# Nanobody designs against an MmcQ/YjbR family DNA-binding protein

The target is an MmcQ/YjbR family DNA-binding protein from Steroidobacter.

Target sequence: MSRKPSADKVRTRVAAIVERLPEAKAVRSGEHLSLEVRQRRFGWFLADHHGDGRLALSCKAPPLLVGQLQQLVPEQFHLPKYVASKGWIGLWLDVPKVDWDQVEICLVEAYRMAAPKTLAAQLSG

Starting nanobody (numbered sequentially, not by an antibody scheme): EVQLVESGGGLVQAGESLRLSCAASGSISDANPLGWYRQPPGKQREGVAAIVFRDLPLYAESVKGRFAISKANAKNTVYLQMNSLRPEDTAVYYCKVLRGNNSYWGQGTQVTVSS

Predicted structure:
Amino acid sequence: MSRKPSADKVRTRVAAIVERLPEAKAVRSGEHLSLEVRQRRFGWFLADHHGDGRLALSCKAPPLLVGQLQQLVPEQFHLPKYVASKGWIGLWLDVPKVDWDQVEICLVEAYRMAAPKTLAAQLSG
Amino acid sequence: EVQLVESGGGLVQAGESLRLSCAASGSISDANPLGWYRQPPGKQREGVAAIVFRDLPLYAESVKGRFAISKANAKNTVYLQMNSLRPEDTAVYYCKVLRGNNSYWGQGTQVTVSS
């Protein structure tokens, strides 16, 4: 217990990343966050999902990339139950060595997959 | 169809460096992932390093901090800089490109690290 990061702190950090994206919202749903742009979900922050006691990000990714991410860096990436084959990748957020720059890149790319092209173009800058 | 040709392998002593190159016959700018795998003697092929989402490098734990992946889109080439080589890095190294729904592999280049 004392070694786990606070769910509140991790949730706040995920929300801060998402809310910098054009028109993106991090919508509280119980202990979770639904990560959305214009009614399209591109990710979830999950706390104790189905009683697992974990903190995780689940976000859109190209379906053929998902298994390769998990196989290359299994310490950070996992296959979310039921949805990995549909192009969702899990990132553990309660491990000692969370690479938050990597988390942000994954969130930005998930956002690009869901957002209208005009909004996504603002990131190219 | 994309053809991939690896080069730069060889025999080196532990602690030395090598740079592998993989030349592609077509554009690699939209490949996701674009990377390097290796097959050690008597073992299954394993991932080494990849570039995902155009510019995010990822590394297997065993090579992190010692190897660096990079690419030159204008030359359709991906590189693997391998520093501080160890005998356990001995393997055939393959480059792999995923474009659309198709995976393309090179023929491999041998890297042998002696103590």

All structures and effects on binding described here are computed predictions, not measurements.

Design 1. Changing the nanobody's Asn32 to Tyr, in CDR1, is predicted to impair binding severely. Asn32 rests against target Leu65, whereas with tyrosine the complex cannot be modelled with confidence. The rigid ring may be hard to accommodate here. The starting design remains the incumbent, the best so far.

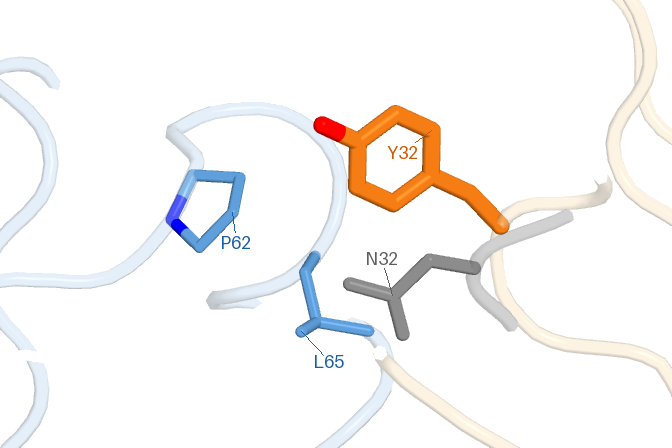
Asn32 to Tyr beside target Pro62 and Leu65, with the old side chain gray, the new one orange and target residues blue. In every panel, a dashed line is a polar contact in that particular model; the discussion ignores those that don't recur across predictions.

Design 2. With Asn101 to Gly in CDR3, predicted binding is reduced. The asparagine lies against target Leu64, which glycine, having no side chain, only grazes. Lost packing or a more flexible loop could account for the result, and Asn101 stays.

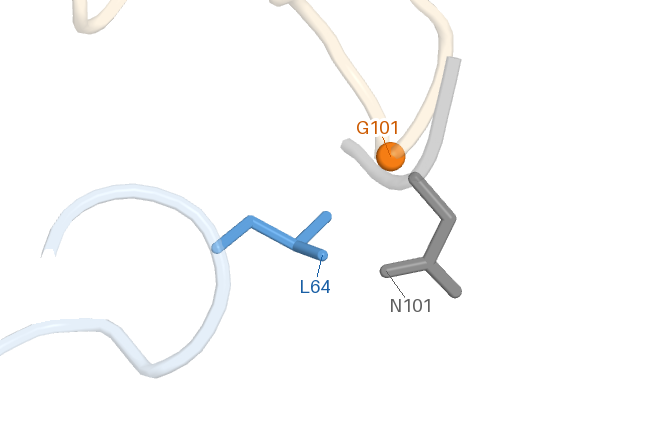
Asn101 to Gly near target Leu64.

Design 3. Pro33 to Leu in CDR1 is predicted to improve binding. Both residues contact target Leu65 and Gln68, but the longer leucine probably fills the space against this helix better. Elsewhere, binder Asn32 picks up target Pro62, binder Phe53 leaves it, and binder Asn101 loses its packing against target Leu64. This design becomes the incumbent.

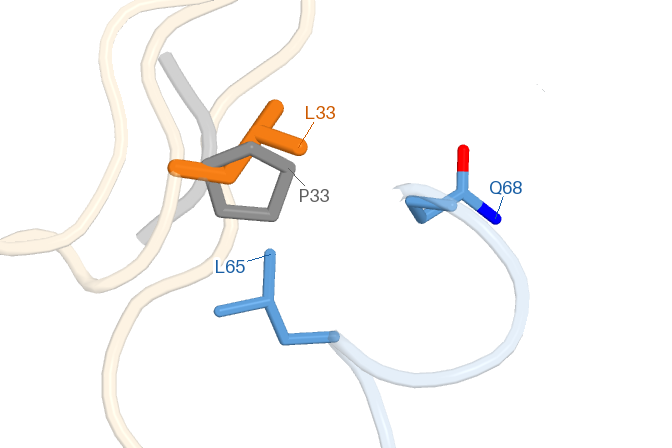
Pro33 to Leu with target Leu65 and Gln68.

Design 4. Substituting Asp55 to Arg in CDR2 gives a nanobody predicted to bind more tightly. The aspartate has no consistent partner, while arginine lies along target Ile105 and forms a salt bridge with target Glu109. Its hydrocarbon stem and positive tip suit a nonpolar residue beside an acid, and removing a negative charge near Glu109 may also help. Arg55 is carried forward.

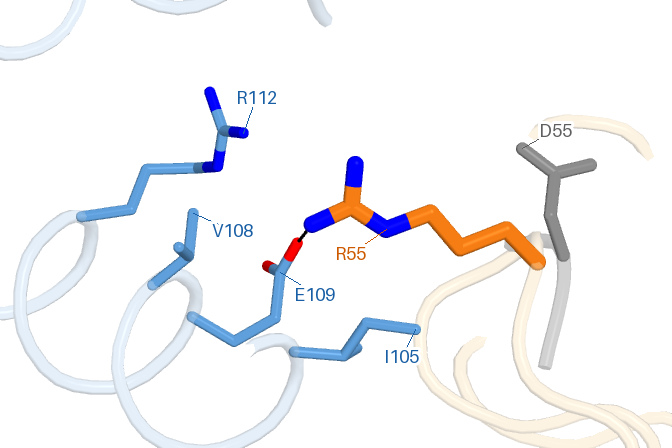
Asp55 to Arg with target Ile105, Val108, Glu109 and Arg112.

Design 5. Ala50 to Pro and Leu56 to Ile in CDR2, with Leu98 to Val in CDR3, greatly reduce predicted binding. In the incumbent, Ala50 brushes target Leu72, Leu56 contacts target Gln102 and Ile105, and Leu98 meets target Leu64. The variant has no reliable modelled placement. Proline could distort the strand leading into the CDR2 loop, but the three effects cannot be separated, and none of the substitutions is kept.

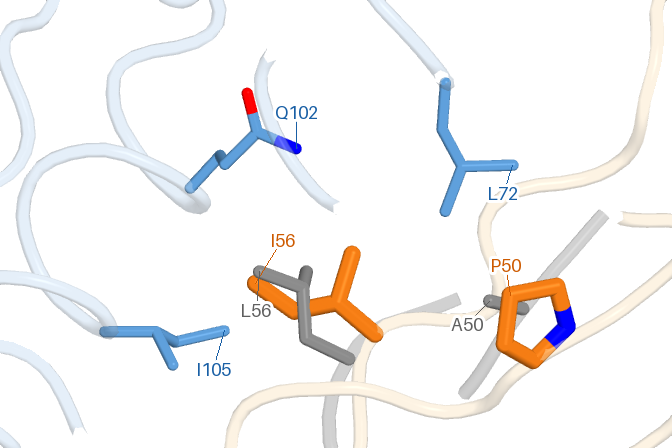
Leu56 to Ile and Ala50 to Pro with target Leu72, Gln102 and Ile105.

Design 6. The combination of Leu58 to Gln and Tyr59 to Asp in CDR2 and Lys96 to Tyr in CDR3 is predicted to bind far more weakly. Position 58 trades target Phe77 and Gln102 for Leu69 and Val73, putting a polar amide against nonpolar residues. Position 59 still only skims target Leu72 and Val73, and Tyr96 lacks the lysine's hydrogen bond to target Gln68. Binder Leu98 gains target Leu65, but the Arg55 salt bridge to target Glu109 disappears. Any of the losses could contribute, and the incumbent stands.

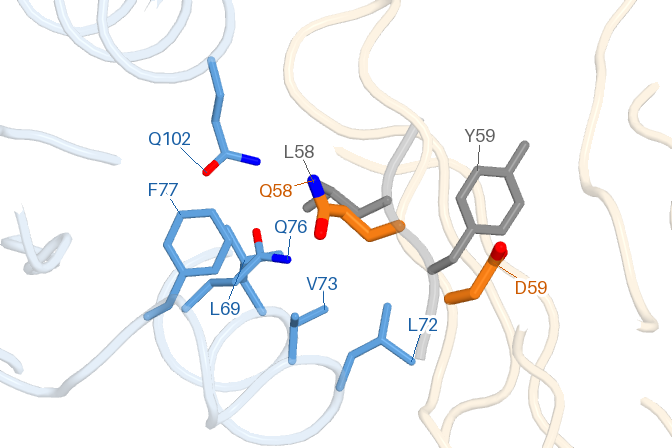
Leu58 to Gln and Tyr59 to Asp with target Leu69, Leu72, Val73, Phe77 and Gln102.

Design 7. With Phe53 to Tyr in CDR2, plus Leu98 to Ile and Ser103 to Glu in CDR3, predicted binding is improved. Tyr53 keeps the phenylalanine's contacts with target Leu65, Ile105, Cys106 and Glu109 and also reaches Pro62, from which binder Asn32 withdraws. Ile98 meets target Leu64 as leucine does, and Glu103 lightly touches target Gln68, where serine has no lasting contact. The ring's longer reach is a plausible benefit, though no single substitution can be credited. All three enter the incumbent.

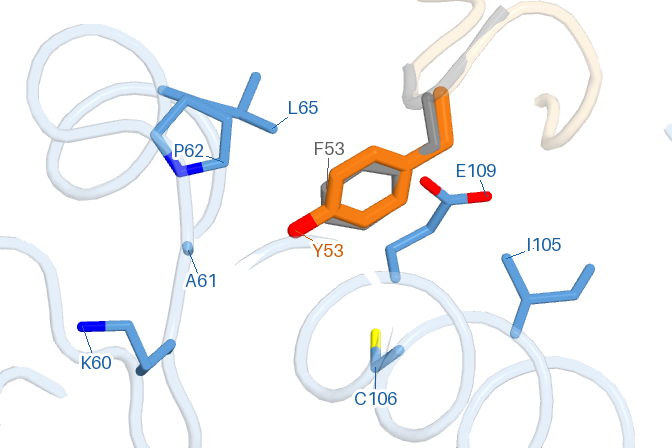
Phe53 to Tyr with target Pro62, Leu65, Ile105, Cys106 and Glu109.

Design 8. Glu103 to Thr in CDR3 leaves predicted binding essentially unchanged. A marginal contact with target Gln68 gives way to an equally marginal one with Leu64, and binder Asn32 returns to target Pro62. This peripheral position seems not to need its charge, although Glu103 stays in the incumbent.

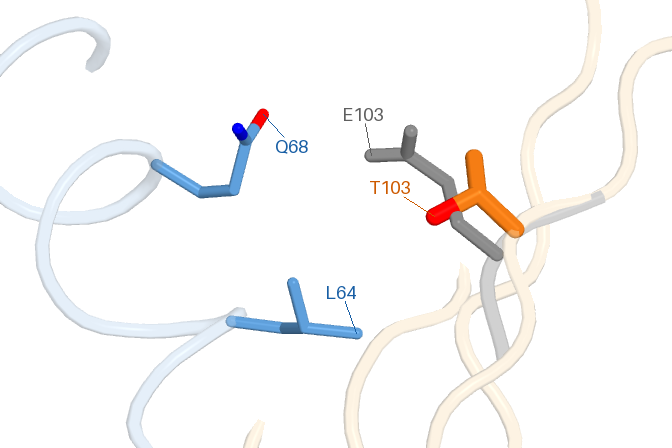
Glu103 to Thr near target Leu64 and Gln68.

Design 9. Leu33 to Arg in CDR1, together with Leu58 to Val and Tyr59 to Pro in CDR2, is predicted to impair binding heavily. The incumbent has Leu33 against target Leu65 and Gln68, Leu58 against target Phe77 and Gln102, and Tyr59 just reaching target Leu72 and Val73. No dependable complex emerges for the variant, which is dropped. A charge beside Leu65, a shorter side chain at 58 and a proline in a strand are all possible causes.

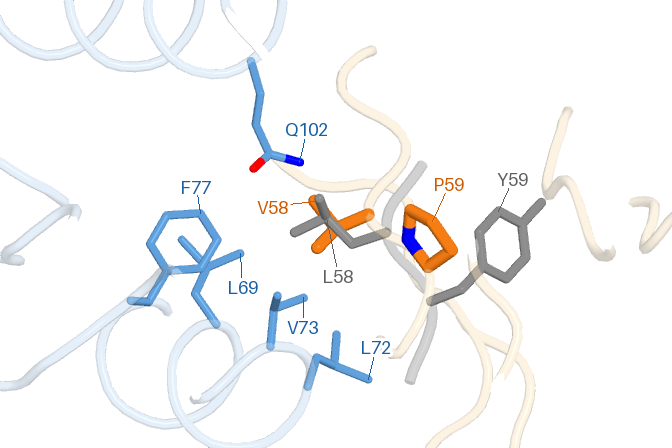
Leu58 to Val and Tyr59 to Pro with target Leu72, Val73, Phe77 and Gln102.

Design 10. A nanobody carrying Tyr53 to Phe and Arg55 to Lys in CDR2 and Ile98 to Tyr in CDR3 is predicted to bind more weakly. Phe53 gives up target Pro62. Lys55 still lies on target Ile105, but loses the salt bridge to Glu109 and sits near the target's positive Arg112. Tyr98 adds target Leu65 to its Leu64 contact. The CDR2 losses may outweigh that gain, and a positive charge at 55 does not by itself secure the salt bridge. The incumbent is retained.

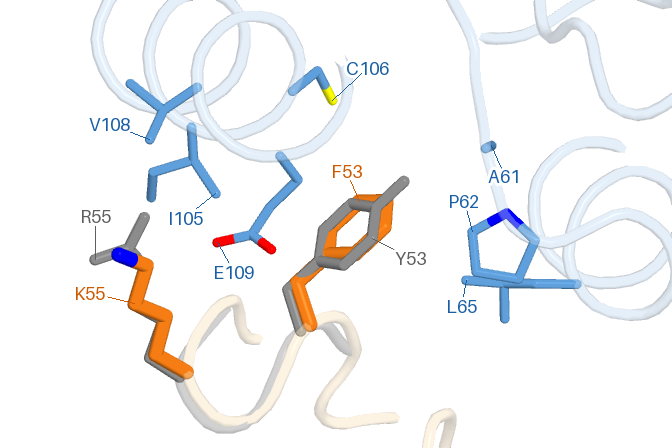
Tyr53 to Phe and Arg55 to Lys with target Pro62, Leu65, Ile105 and Glu109.

Design 11. Tyr53 to Thr in CDR2 sharply reduces predicted binding. Threonine holds on to target Glu109 but loses Pro62, Leu65, Ile105 and Cys106, apparently being too short to span the two helices. Binder Arg55 also leaves target Ile105. Binder Leu58 gains target Leu72 and binder Arg54 moves away from the like-charged target Arg112, but these shifts do not compensate. Tyr53 stays.

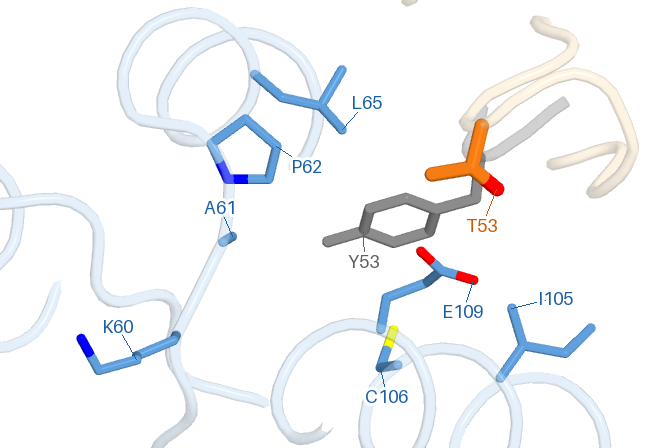
Tyr53 to Thr with target Pro62, Leu65, Ile105, Cys106 and Glu109.

Design 12. After Gly100 to Pro in CDR3, predicted binding is about the same. Glycine only grazes target Leu64, and proline makes no regular contact. Binder Lys96 loses its hydrogen bond to target Gln68 while binder Asn32 gains target Pro62, so either these offset each other or neither matters much. The substitution is not adopted.

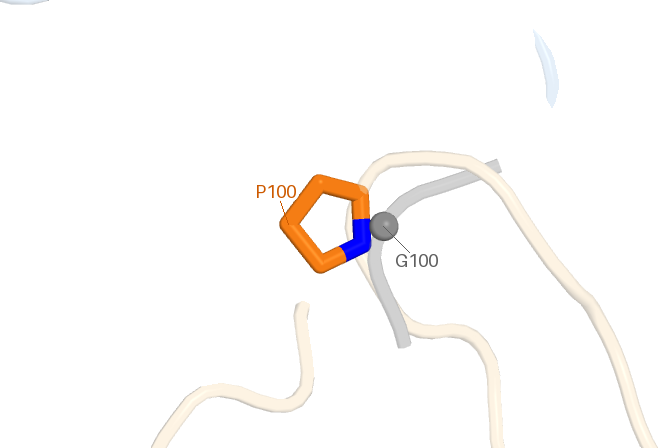
Gly100 to Pro, with no target residue close enough to be drawn.

Design 13. Arg55 to Leu and Leu56 to Ile in CDR2, with Glu103 to Ala in CDR3, are predicted to impair binding. Leu55 preserves the packing on target Ile105 but cannot form a salt bridge with Glu109. Ile56 keeps target Gln102 and Ile105, and position 103 shifts its faint contact from target Gln68 to Leu64. The lost charge pair is the likeliest cause, despite a new one between framework Lys64 and target Glu75. The incumbent is unaltered.

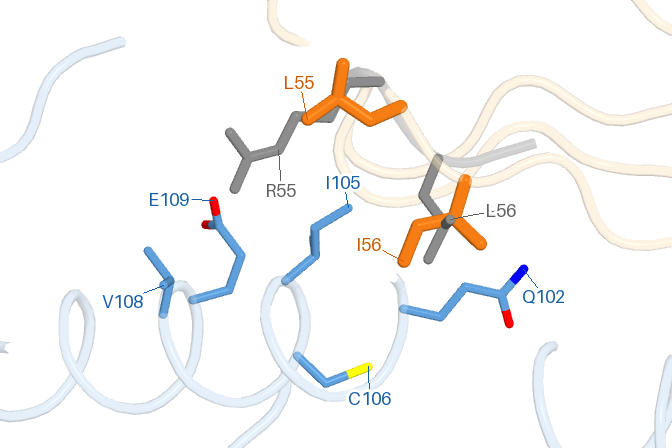
Leu56 to Ile and Arg55 to Leu with target Gln102, Ile105 and Glu109.

Design 14. With Tyr53 to Ile in CDR2, the nanobody is predicted to bind much more weakly. Like threonine, isoleucine retains only target Glu109 among the ring's partners. Binder Asn32 picks up target Pro62, but binder Arg55 loses its salt bridge to Glu109. Hydrophobicity alone appears insufficient, and a side chain that branches close to the backbone may have the wrong shape. Tyr53 is kept.

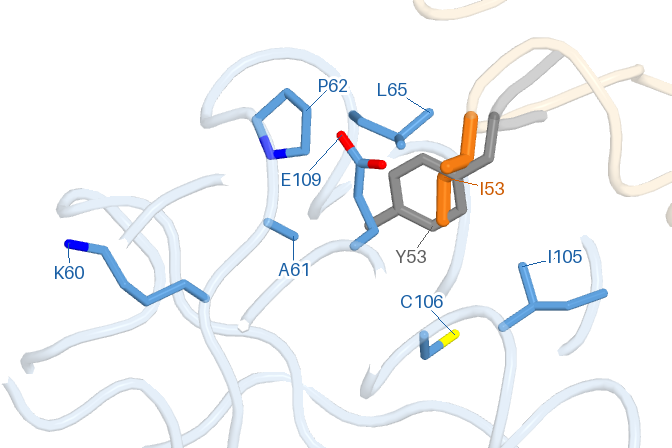
Tyr53 to Ile with target Pro62, Leu65, Ile105, Cys106 and Glu109.

Design 15. Predicted binding is greatly reduced by Val52 to Thr, Arg55 to Ile and Leu58 to Tyr, all in CDR2. Thr52 keeps valine's partners, target Leu65 and Leu69, but brings a hydroxyl to that nonpolar surface. Ile55 retains target Ile105 without the Glu109 salt bridge. Tyr58 keeps target Phe77 and Gln102, adds Leu69 and Val73, and hydrogen bonds to Gln102, while framework Lys64 pairs with target Glu75. The added contacts do not rescue the design, perhaps because of the costs at 52 and 55, and it is set aside.

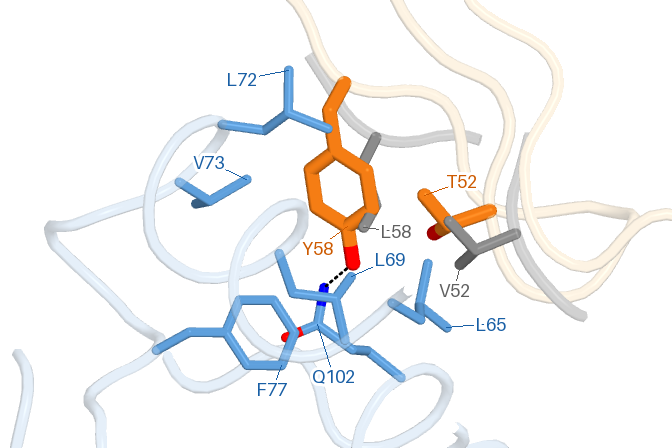
Leu58 to Tyr and Val52 to Thr with target Leu65, Leu69, Val73, Phe77 and Gln102.

Design 16. Ala50 to Gly, Val52 to Tyr and Leu58 to His, all in CDR2, are predicted to impair binding severely. The nanobody shifts on the target. Gly50 loses alanine's light touch on target Leu72, Tyr52 keeps target Leu69 but not Leu65, and His58 lets go of target Phe77 and Gln102. Binder Arg55 switches from target Glu109 to Asp99, binder Leu56 leaves target Ile105, and framework Glu61 moves away from target Glu75. A bulky ring at 52 may force the shift, though it is not tested alone. The incumbent holds.

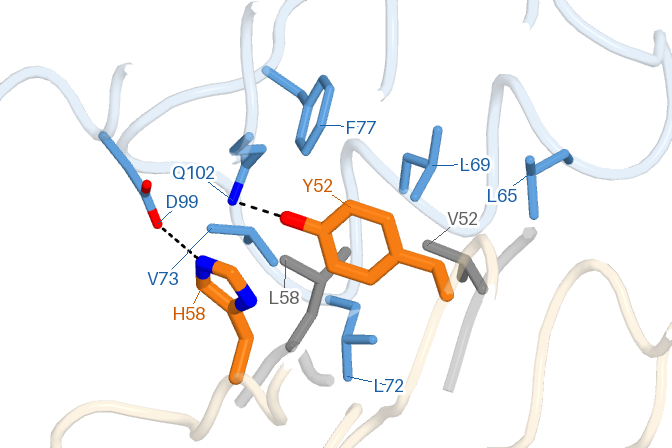
Val52 to Tyr and Leu58 to His with target Leu65, Leu69, Phe77, Asp99 and Gln102.

Design 17. Asn32 to Leu in CDR1 makes no appreciable difference to predicted binding. Leucine settles against target Pro62 and Leu65, which the incumbent's asparagine only brushes. The contacts do not explain why this closer packing brings no gain. The position tolerates leucine, unlike tyrosine in the starting design, but Asn32 remains.

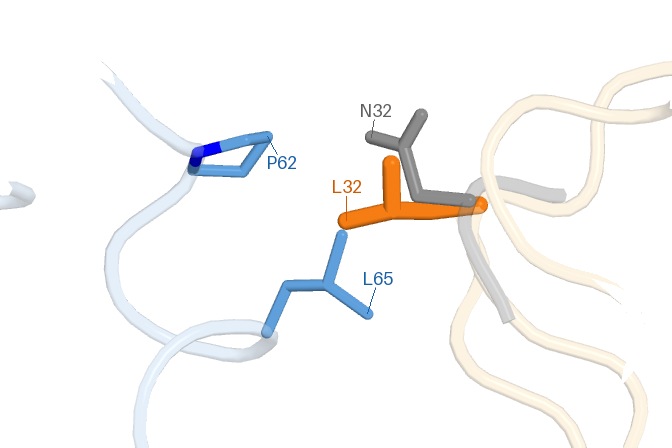
Asn32 to Leu with target Pro62 and Leu65.

Design 18. For Tyr53 to Leu in CDR2, predicted binding is reduced. Leucine keeps target Pro62, Leu65, Cys106 and Glu109 but misses Ile105. Binder Arg55 loses its salt bridge to Glu109, while binder Asn32 gains target Pro62. The penalty is smaller than with threonine or isoleucine, probably because leucine branches farther out and covers more of the ring's footprint. The incumbent keeps Tyr53.

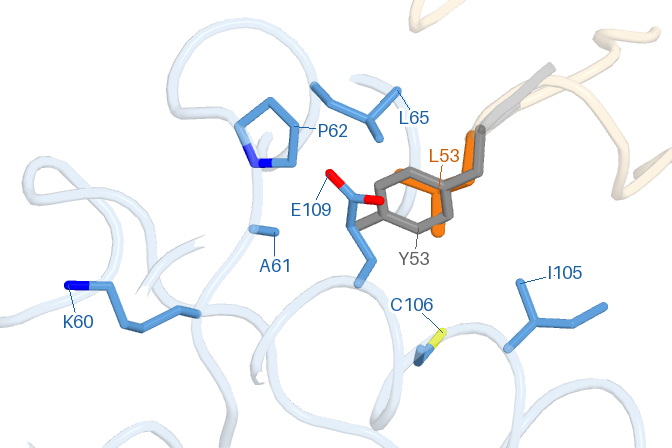
Tyr53 to Leu with target Pro62, Leu65, Ile105, Cys106 and Glu109.

The best overall is design 7, which carries Pro33 to Leu, Phe53 to Tyr, Asp55 to Arg, Leu98 to Ile and Ser103 to Glu. It is predicted to bind far more tightly than the starting nanobody, and its interface is modelled with confidence.

Final sequence: EVQLVESGGGLVQAGESLRLSCAASGSISDANLLGWYRQPPGKQREGVAAIVYRRLPLYAESVKGRFAISKANAKNTVYLQMNSLRPEDTAVYYCKVIRGNNEYWGQGTQVTVSS

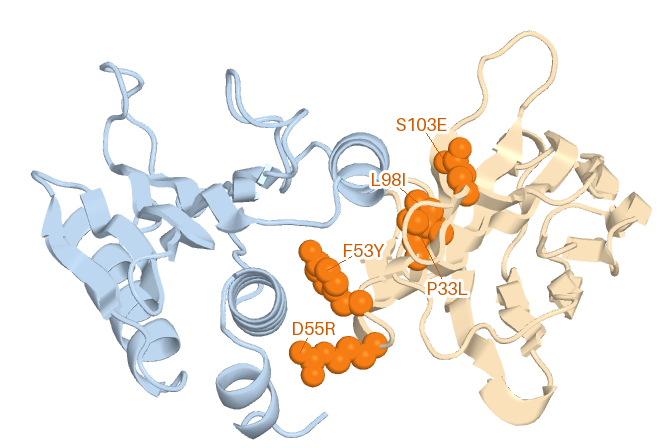
The whole final complex, with the target pale blue, the nanobody pale orange and side chains that differ from the start as orange spheres.

The predictions favor a binder that covers the target's nonpolar helical surface around Leu65, Leu69 and Ile105 and offers positive charge to its Glu109. CDR2 carries most of this interface. Binder position 53 does best with an aromatic ring, with tyrosine reaching from target Pro62 and Leu65 across to Ile105, Cys106 and Glu109. At 55, arginine is favored, combining packing on Ile105 with a salt bridge to Glu109.

Around these, the favored binder side chains are aliphatic: Leu33 on target Leu65 and Gln68, Val52 on Leu65 and Leu69, Leu56 on Gln102 and Ile105, Leu58 on Phe77 and Gln102, and Ile98 on Leu64. The last four are varied only in combinations, so their preferences are less certain. Binder Arg54 also pairs with target Glu109, and binder Tyr37 and Lys96 hydrogen bond to target Gln68, though the Lys96 bond may be dispensable. Like charges remain between binder Arg54 and target Arg112, and between binder Glu61 and target Glu75, with neither binder residue tested.

The predictions argue against threonine, isoleucine and, less strongly, leucine at binder position 53, as well as tyrosine at 32 and glycine at 101. With less certainty, they discourage replacing Arg55, adding polarity or bulk at 52, and putting proline at 50 or 59. Leu32, Pro100 and Thr103 are each tolerated without a predicted gain.